Interviewer: What is the target, and what are we starting from?

Designer: The target is a CDI immunity protein domain-containing protein from Gammaproteobacteria. Proteins of this family protect bacteria from toxins delivered by neighbouring cells. The starting binder is a nanobody of 124 residues, numbered straight along the chain, whose three CDR loops usually do most of the contacting.

Target sequence: MMNEYIFNKIDCDNDKYWVIKSFFNSLNLSEKLLDGVSNIINRTGFVINEMYCHFPDLNNYDPEWHFEGIMFGVCEDEIVVPESVGFSYVRLACEKYLQLHPEDSAKVSTLLAQLP
Starting binder sequence: QVQLQESGGGLVQPGGSLRLSCAASGRPLSRANTGWFRQAPGKGREFVASIRASDGSTDYTDSVKGRFTISRDNAKNTMYLQMNNLKPEDTATYYCARGLRRYSLRDLSYAIHWGQGTQVTVSS

Backbone model:
């Protein structure tokens, strides 16, 4: 049995931010966690399988994109959080990823240095 | 685990009608963008119609507007496509699809779960 989740024992009932944790777990299972982190650092929205992350787009004609903060989604579950909260979870995800993948320390260090 | 099963396809004369059904299991259709696509032999899969999760609004490709109606019965977790005034160019395999809470299904890359398809043949 693989115990390679970035965030273990997600509490969907009591954790306000469980969607973000599920998002990073799903990205890691798709072997796309570091790619996703790079996109988030560059404020580039993306969709990978059932996971998505987006930044506000006030020029979009669809008002659903006129939110403040960072949007994280997994399938039908979604949360919008302040940028400080979103980037704190990016940092935490990178730190936990490094524990699972110490061979990637140079890549992770480069990404951590770019976080606001 | 989302499973989608289409039914209701068949052979029909031009001007006729068919109603396609898409029964879903696993997750509610109402919580994600859902829709219908079709693929004629030798052609790419194309968007037909969708229902937006956020407000229930519908969208149609131009060639079916006024003839096709998409709907959803949330209690049965089933989506429908009522196809009226069918034309030979409507001949295709029809697929139901479920995507994300966001992102328009006009771009088929946002469709995550697909059914197996049901054949619609419009022939005189």
């Amino acid at each position: 049995m693989m115990n390679e989740y970035i965030f273990n024992k997600i509490d969907c009932d009591n954790d306000k931010y469980w969607v973000i944790k599920s998002f990073f777990n799903s990205l890691n299972l798709s072997e796309k966690l570091l790619d996703g982190v790079s996109n988030i650092i560059n404020r580039t929205g993306f969709v990978i399988n059932e996971m998505y992350c987006h930044f506000p787009d006030l020029n979009n004609y669809d008002p659903e994109w006129h939110f403040e903060g960072i949007m994280f989604g997994v399938c039908e579950d979604e949360i919008v959080v302040p940028e400080s909260v979103g980037f704190s979870y990016v940092r935490l995800a990178c730190e936990k990823y490094l524990q699972l993948h110490p061979e990637d320390s140079a890549k992770v260090s480069t990404l951590l240095a770019q976080l606001p | 685990q989302v499973q989608l099963q289409e039914s209701g396809g068949g052979l029909v004369q031009p001007g006729g009608s068919l109603r396609l059904s898409c029964a879903a299991s696993g997750r509610p259709l109402s919580r994600a963008n859902t829709g219908w696509f079709r693929q004629a032999p030798g052609k790419g899969r194309e968007f037909v119609a969708s229902i937006r999760a956020s407000d229930g609004s519908t969208d149609y490709t131009d060639s079916v507007k006024g003839r096709f109606t998409i709907s959803r019965d949330n209690a049965k977790n089933t989506m429908y496509l009522q196809m009226n005034n069918l034309k030979p160019e409507d001949t295709a395999t029809y697929y139901c699809a479920r995507g994300l809470r966001r992102y328009s299904l006009r771009d088929l890359s946002y469709a995550i779960h697909w059914g197996q398809g049901t054949q619609v043949t419009v022939s005189s």

Interviewer: How does that starting design sit on the target?

Designer: Its placement is uncertain: the model offers no pose worth trusting, so I can't say which binder residue meets which target residue. Keep in mind that the structures and the binding outcomes we discuss all come from a structure prediction model, and none has been measured.

Interviewer: The first candidate is R27L, in CDR1. Does it hurt the binder's binding?

Designer: Yes, it is predicted to hurt binding, so the starting design stays the best design so far. The substitution trades a long, positively charged side chain for a greasy, uncharged one. With no dependable pose before or after, the contacts can't tell us why that matters.

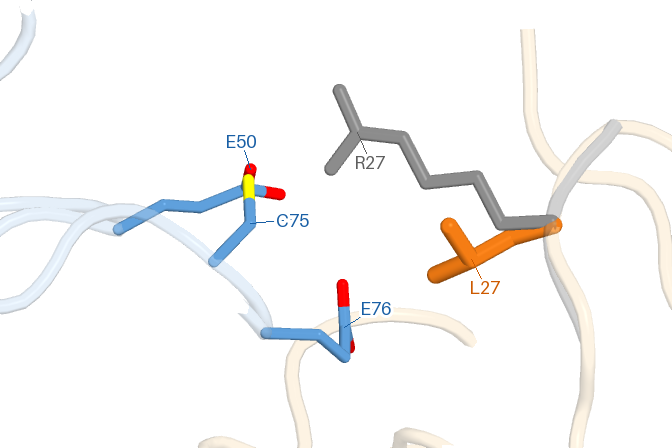
R27L in close-up, with the old side chain in gray, the new one in orange and the target's E50, C75 and E76 in blue. These views use one predicted model apiece and draw its polar contacts as dashes; the text follows the consensus of the predictions, so the two can differ.

Interviewer: Next is S54N, in CDR2. I would like to know whether it tends to improve or spoil binding to the target.

Designer: It seems to do neither; predicted binding is about the same, and S54 stays. Both side chains are small, polar and uncharged, so this is a mild change. The placement is still unclear, and no contact can be cited either way.

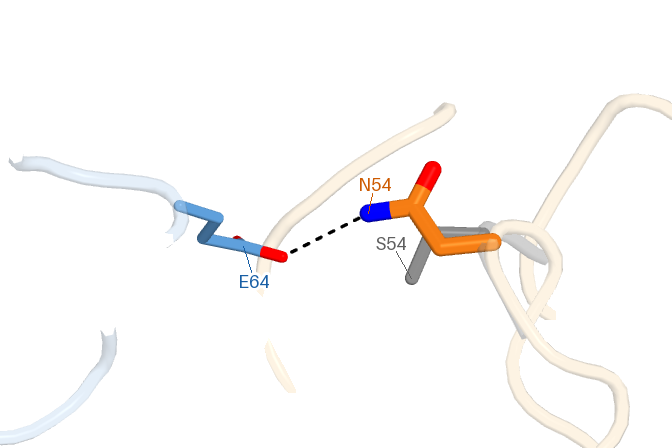
S54N in close-up, beside the target's E64.

Interviewer: Now a pair in CDR3, R98Y+R102V. Your verdict: tighter, looser or same?

Designer: Looser, by prediction, so both arginines stay. The pair removes two positive charges, putting an aromatic ring at 98 and a short greasy side chain at 102. Without a reliable pose, I can't say which loss counts, or whether both do.

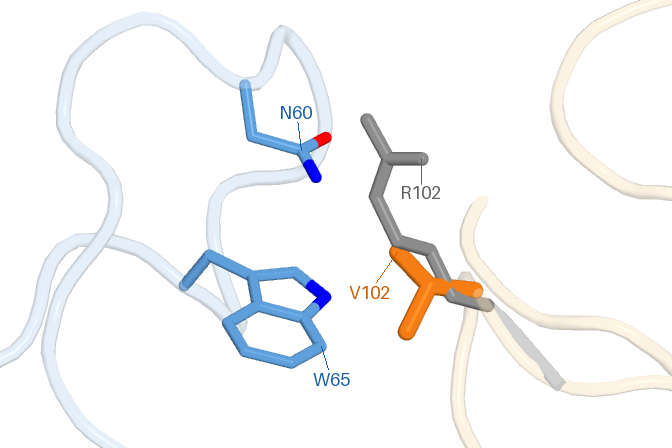
R102V in close-up, the old binder laid onto the new pose, with the target's N60 and W65.

Interviewer: I112M, near the end of CDR3. Does it hurt binding?

Designer: No, binding is predicted to be essentially unchanged, and I112 is kept. One greasy side chain replaces another, with a more flexible shape but no new charge or polarity. The contacts are again too uncertain to add anything.

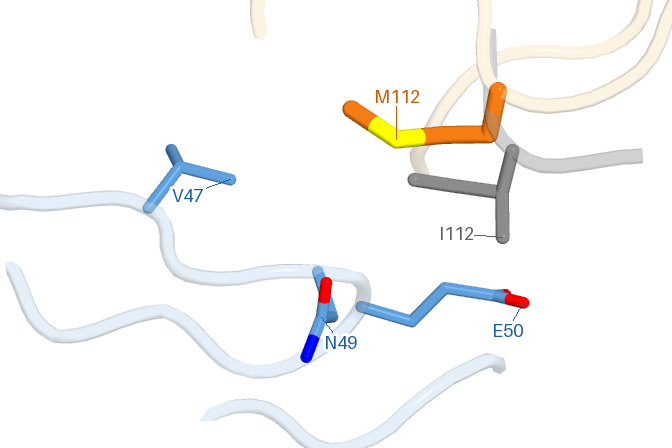
I112M in close-up, with the target's V47, N49 and E50.

Interviewer: The next candidate returns to position 112 and adds a CDR1 change: A32G+I112K. Does the pair tend to improve or spoil binding?

Designer: It tends to improve it, the model says, and both substitutions carry forward in the new best design so far. The binder now has a usable pose. K112 lies against the target's E50 and C75, while G32 only just reaches E76. A positive lysine beside a negative glutamate is a sensible match, which may be part of the gain. The two changes came together, though, so neither can claim it alone.

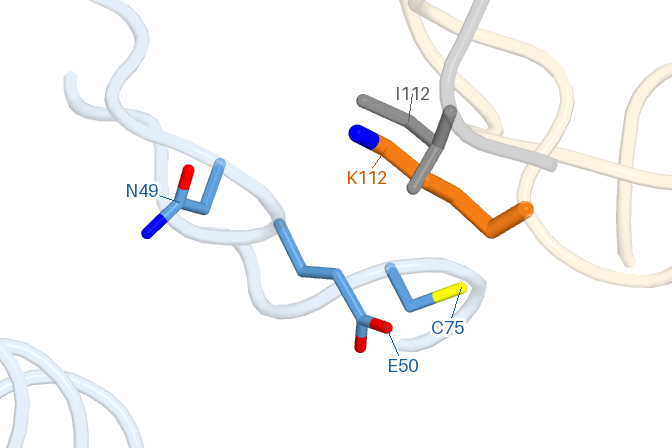
I112K in close-up, with the target's N49, E50 and C75.

Interviewer: With a pose in hand, take L100Y+Y103F, both in CDR3. Tighter, looser or same?

Designer: Much looser, as predicted, so L100 and Y103 remain. In the best design so far, L100 rests on the target's E50 and C75. Y103 contacts V47, Y52 and H54 and hydrogen-bonds to H54. The variant has no dependable pose. Phenylalanine lacks the hydroxyl of tyrosine and can't replace its side-chain hydrogen bond, which may contribute, but the bulkier residue at 100 could be equally to blame.

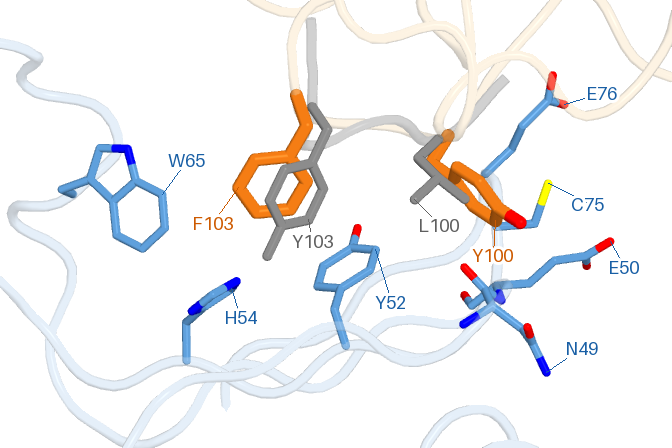
L100Y and Y103F in close-up, the variant laid onto the earlier design's pose, with the target's N49, E50, Y52, H54, W65, C75 and E76.

Interviewer: R101T+R102K, the next two residues along in that loop. Does this hurt binding?

Designer: Yes, the predicted loss is large, and both arginines stay. R101 lies against the target's E76 and E78, and its backbone hydrogen-bonds to the backbone of C75. R102 contacts Y52, W65 and M71 and forms salt bridges with E64 and E78. Those contacts can't be relied on in the variant. Lysine keeps the charge at 102 but not arginine's broad, flat end, so charge alone may not be enough there. The shorter, uncharged T101 clouds that reading.

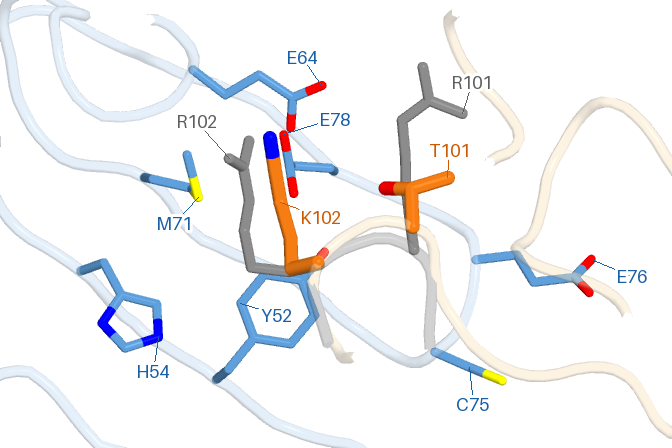
R101T and R102K in close-up, the variant laid onto the earlier design's pose, with the target's Y52, H54, E64, M71, C75, E76 and E78.

Interviewer: Y110F is a single change in CDR3. Would you expect it to improve or spoil binding?

Designer: Neither, it seems; the prediction is about level, and Y110 is retained for now. Tyrosine and phenylalanine both rest on the target's V47. The lost hydroxyl had no listed partner, so the ring probably does the useful work. Elsewhere, the binder's D55 now comes near the target's E64, a pairing of like charges that is unlikely to help.

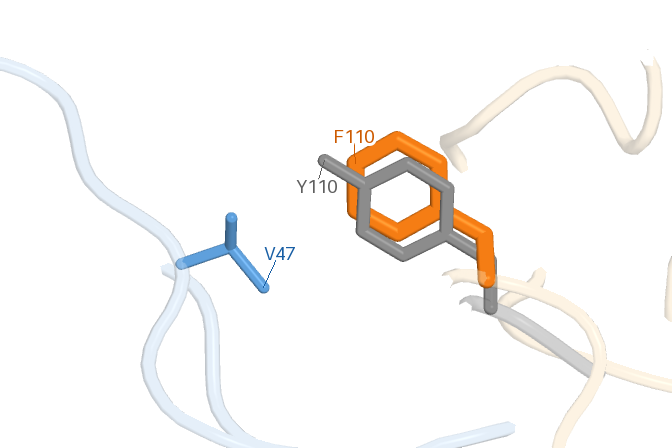
Y110F in close-up, beside the target's V47.

Interviewer: S54D+R102S joins a CDR2 change to a CDR3 change. What is the verdict?

Designer: Far looser, according to the model, so neither is adopted. S54 hydrogen-bonds to the target's E64 in the best design so far, and R102 has its salt bridges to E64 and E78. The variant loses its trustworthy pose. An aspartate facing E64 would probably repel it, while S102 can't supply the missing positive charge. Either change could do harm, and their shares can't be separated.

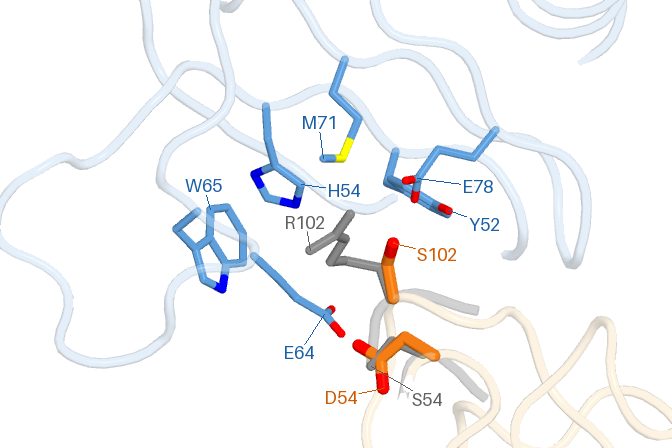
S54D and R102S in close-up, the variant laid onto the earlier design's pose, with the target's Y52, H54, E64, W65, M71 and E78.

Interviewer: What about R98G+L100K in CDR3? Does it hurt the binder?

Designer: Yes, severely, by prediction, and R98 and L100 stay. R98 makes a salt bridge with the target's E76, which glycine, having no side chain, can't make. L100 rests on E50 and C75. A lysine there might have been expected to suit E50, yet the pair leaves no reliable pose. The lost arginine is a plausible cause, but the test doesn't isolate it.

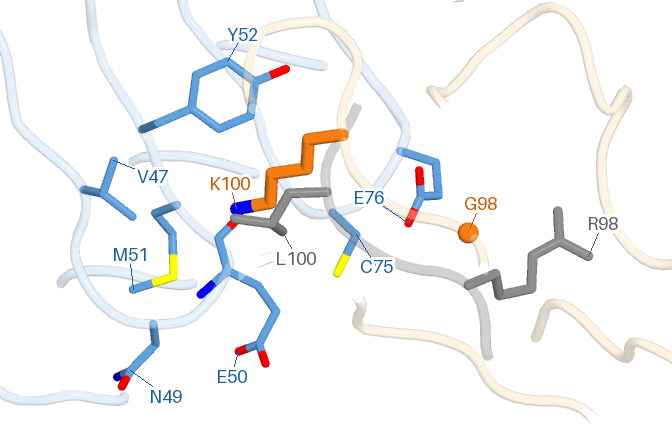
R98G and L100K in close-up, with the target's V47, N49, E50, M51, Y52, C75 and E76.

Interviewer: G32S+R98E puts a small polar residue in CDR1 and reverses a charge in CDR3. Does that improve or spoil binding?

Designer: It tends to spoil it, and the predicted drop is large; G32 and R98 are kept. R98 pairs with the target's E76, so a glutamate in its place likely turns attraction into repulsion. G32 makes only slight contact with the same E76. No pose holds up for the variant, and the effect of G32S alone is unknown.

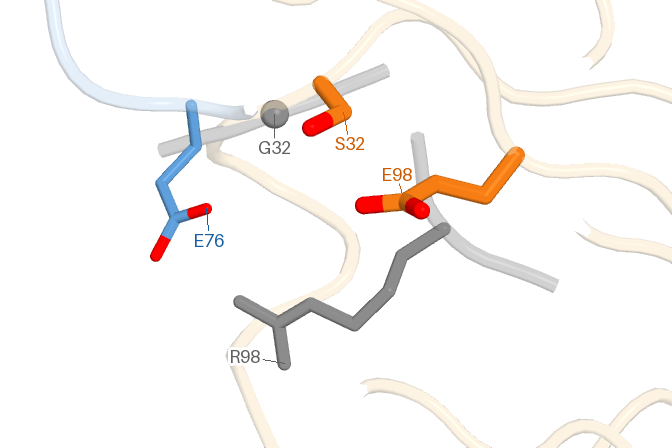
G32S and R98E in close-up, beside the target's E76.

Interviewer: Y103R, on its own. Tighter, looser or same?

Designer: Much looser in the prediction, so Y103 stays. This time one substitution bears the whole result. Y103 touches the target's V47, Y52 and H54 and hydrogen-bonds to H54, and with arginine no dependable pose remains. Exchanging an aromatic ring for a charged chain probably suits this partly greasy patch poorly.

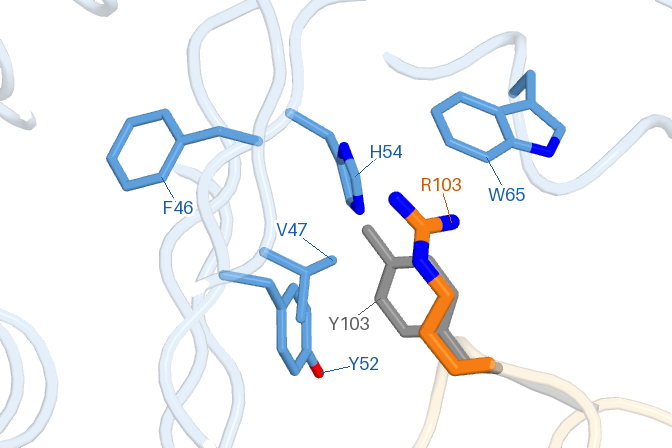
Y103R in close-up, with the target's F46, V47, Y52, H54 and W65.

Interviewer: G99H+L100F brings two rings into CDR3. Does it hurt binding?

Designer: Yes, it is predicted to hurt binding badly, and G99 and L100 are retained. G99 just brushes the target's C75 and E76, and L100 sits on E50 and C75. Afterwards there is no pose to trust. Two larger side chains may crowd this part of the interface, though the pair doesn't show which one matters more.

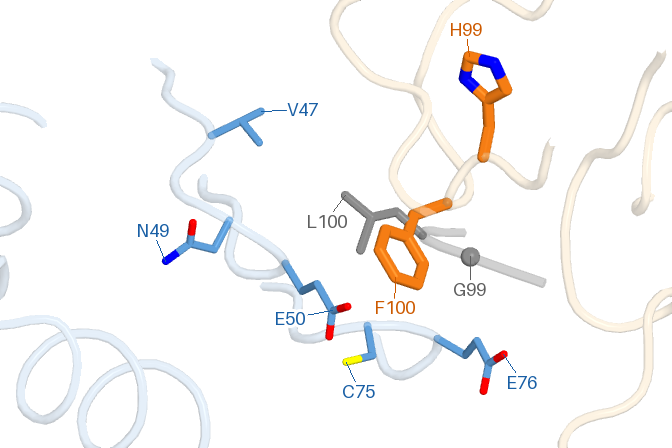
G99H and L100F in close-up, with the target's V47, N49, E50, C75 and E76.

Interviewer: Position 100 again, alone this time: L100M. Does it tend to improve or spoil binding?

Designer: It tends to improve it, by prediction, and M100 enters the best design so far. Leucine rested on the target's E50 and C75; methionine keeps both and adds Y52. K112 gives up its contact with C75 in the process. Methionine is greasy like leucine but more flexible, which may let it reach the extra tyrosine.

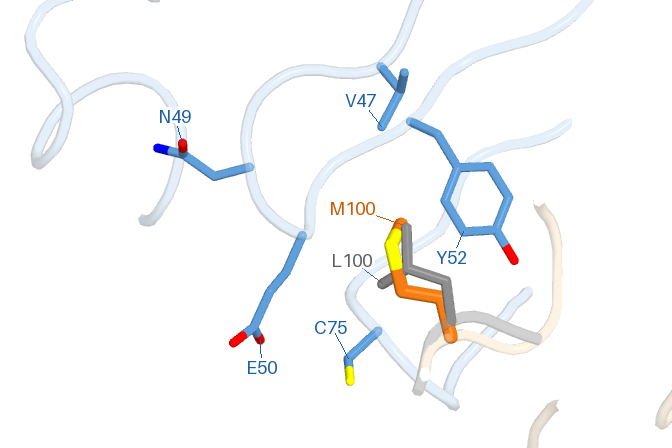
L100M in close-up, with the target's V47, N49, E50, Y52 and C75.

Interviewer: R52N+R98E, from CDR2 and CDR3. What is your verdict?

Designer: Far looser, the model indicates, so both arginines stay. R52 forms salt bridges with the target's D62 and E64, and R98 forms one with E76. Asparagine has no charge to offer, and glutamate has the wrong one for an acidic neighbour. The confident pose disappears, and losing that charge pairing is a likely reason, shared between the two positions in unknown proportion.

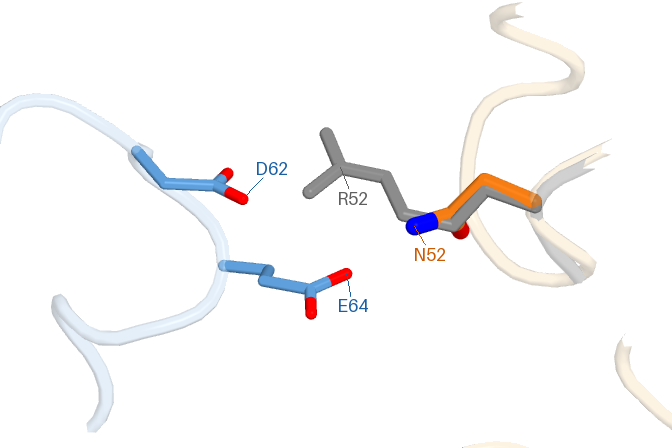
R52N in close-up, the variant laid onto the earlier design's pose, with the target's D62 and E64.

Interviewer: Does R102H+Y103M hurt binding?

Designer: Yes, heavily, by prediction, and neither is taken up. Here the variant keeps a readable pose. H102 still touches the target's Y52, E64, W65 and M71, but hydrogen bonds to E64 and E78 replace the salt bridges. M103 keeps only V47, losing Y52, H54 and the hydrogen bonds to H54 and the backbone of F46. The backbone link between R101 and C75 also goes, while K112 regains C75. Weaker polar pairing is the likely cause, with the blame shared.

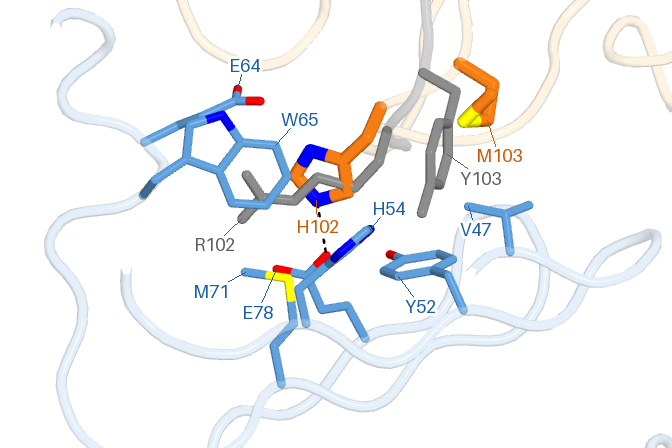
R102H and Y103M in close-up, with the target's V47, Y52, H54, E64, W65, M71 and E78.

Interviewer: M100W puts a large ring at position 100. Would that improve or spoil binding?

Designer: It tends to spoil it, with a large predicted loss, so M100 stays. Methionine's contacts with the target's E50, Y52 and C75 give way to an uncertain placement. Tryptophan is greasy too, so its bulk and rigidity are the likelier problem.

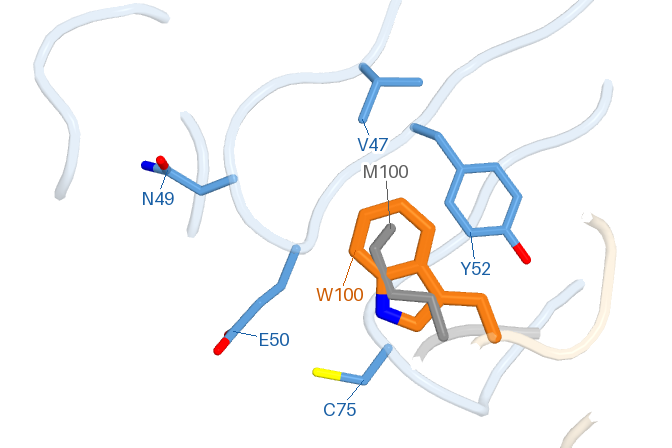
M100W in close-up, with the target's V47, N49, E50, Y52 and C75.

Interviewer: R52K+M100S: tighter, looser or same?

Designer: Much looser, as computed, and R52 and M100 are kept. Serine is probably too short and polar to replace methionine against E50, Y52 and C75. Lysine preserves the charge that R52 uses with the target's D62 and E64, but the variant has no firm pose to show whether it still pairs. The two effects remain tangled.

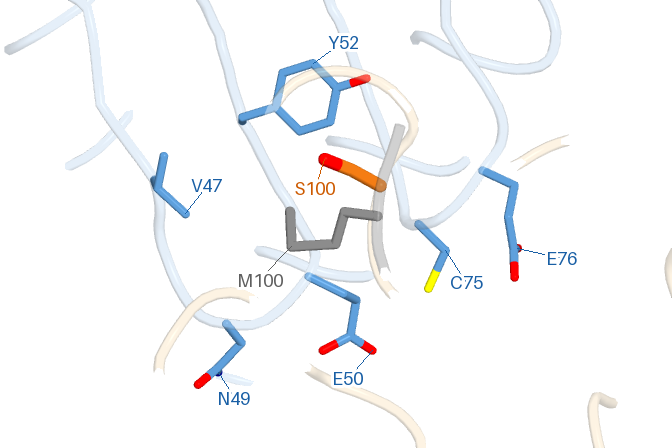
M100S in close-up, with the target's V47, N49, E50, Y52, C75 and E76.

Interviewer: Last, R31K in CDR1 together with Y110F, which we have met before. Does the pair hurt binding?

Designer: No, it is predicted to help, and both substitutions join the best design so far. The listed contacts don't explain the gain. K31, like R31, lies against the target's E76 and pairs with D77, and F110 stays on V47 as Y110 did. Y110F made no difference alone, which hints at R31K, but that earlier test was made with L100 rather than M100, so the credit stays open.

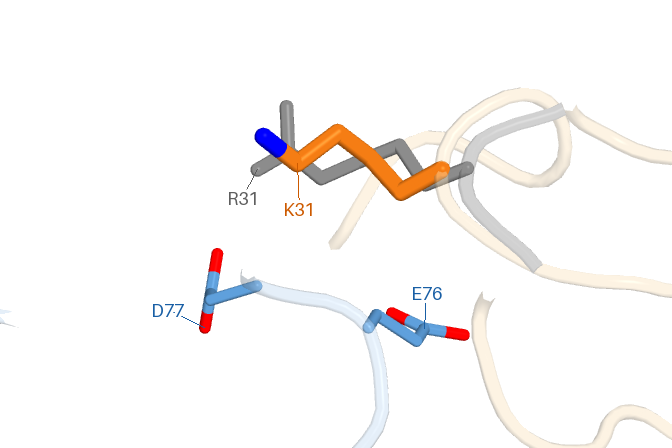
R31K in close-up, with the target's E76 and D77.

Interviewer: So where does the design end up?

Designer: The overall best carries R31K, A32G, L100M, Y110F and I112K. Its predicted binding is far better than the start's, with moderate confidence in the interface. Whether it binds in reality is unknown.

Final binder sequence: QVQLQESGGGLVQPGGSLRLSCAASGRPLSKGNTGWFRQAPGKGREFVASIRASDGSTDYTDSVKGRFTISRDNAKNTMYLQMNNLKPEDTATYYCARGMRRYSLRDLSFAKHWGQGTQVTVSS

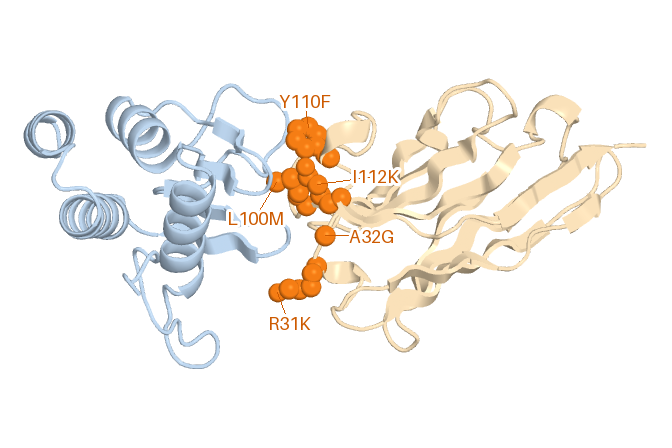
The whole final complex, with the target in pale blue, the binder in pale orange and the side chains that differ from the start as orange spheres.

Interviewer: What does this target want from a binder?

Designer: The predictions favor positive charge facing its acidic residues. R27 pairs with the target's E76 and D77, K31 with D77, R52 with D62 and E64, R98 with E76, and R102 with E64 and E78. Losing the charge at 27 alone is predicted to hurt. Every change at 52, 98 and 102 did too, but always in company, so arginine is the safe choice there rather than a proven need. K112, beside E50, arrived in a pair that helped.

Between those charges, position 100 favors a slim, flexible, greasy side chain: methionine beat leucine, and tryptophan alone was very costly. Position 103 favors tyrosine, for its ring and its hydrogen bond to H54; arginine alone failed there, and phenylalanine and methionine failed in pairs. At 110, a ring against V47 seems sufficient, with or without the hydroxyl.

Avoid acidic side chains facing this surface, as the pairs containing S54D or R98E suggest. Be wary of bulk at 100 and perhaps at 99, where histidine was tried only alongside another change. Small residues at 32 and 54 look adequate, though neither position has been explored enough to be sure.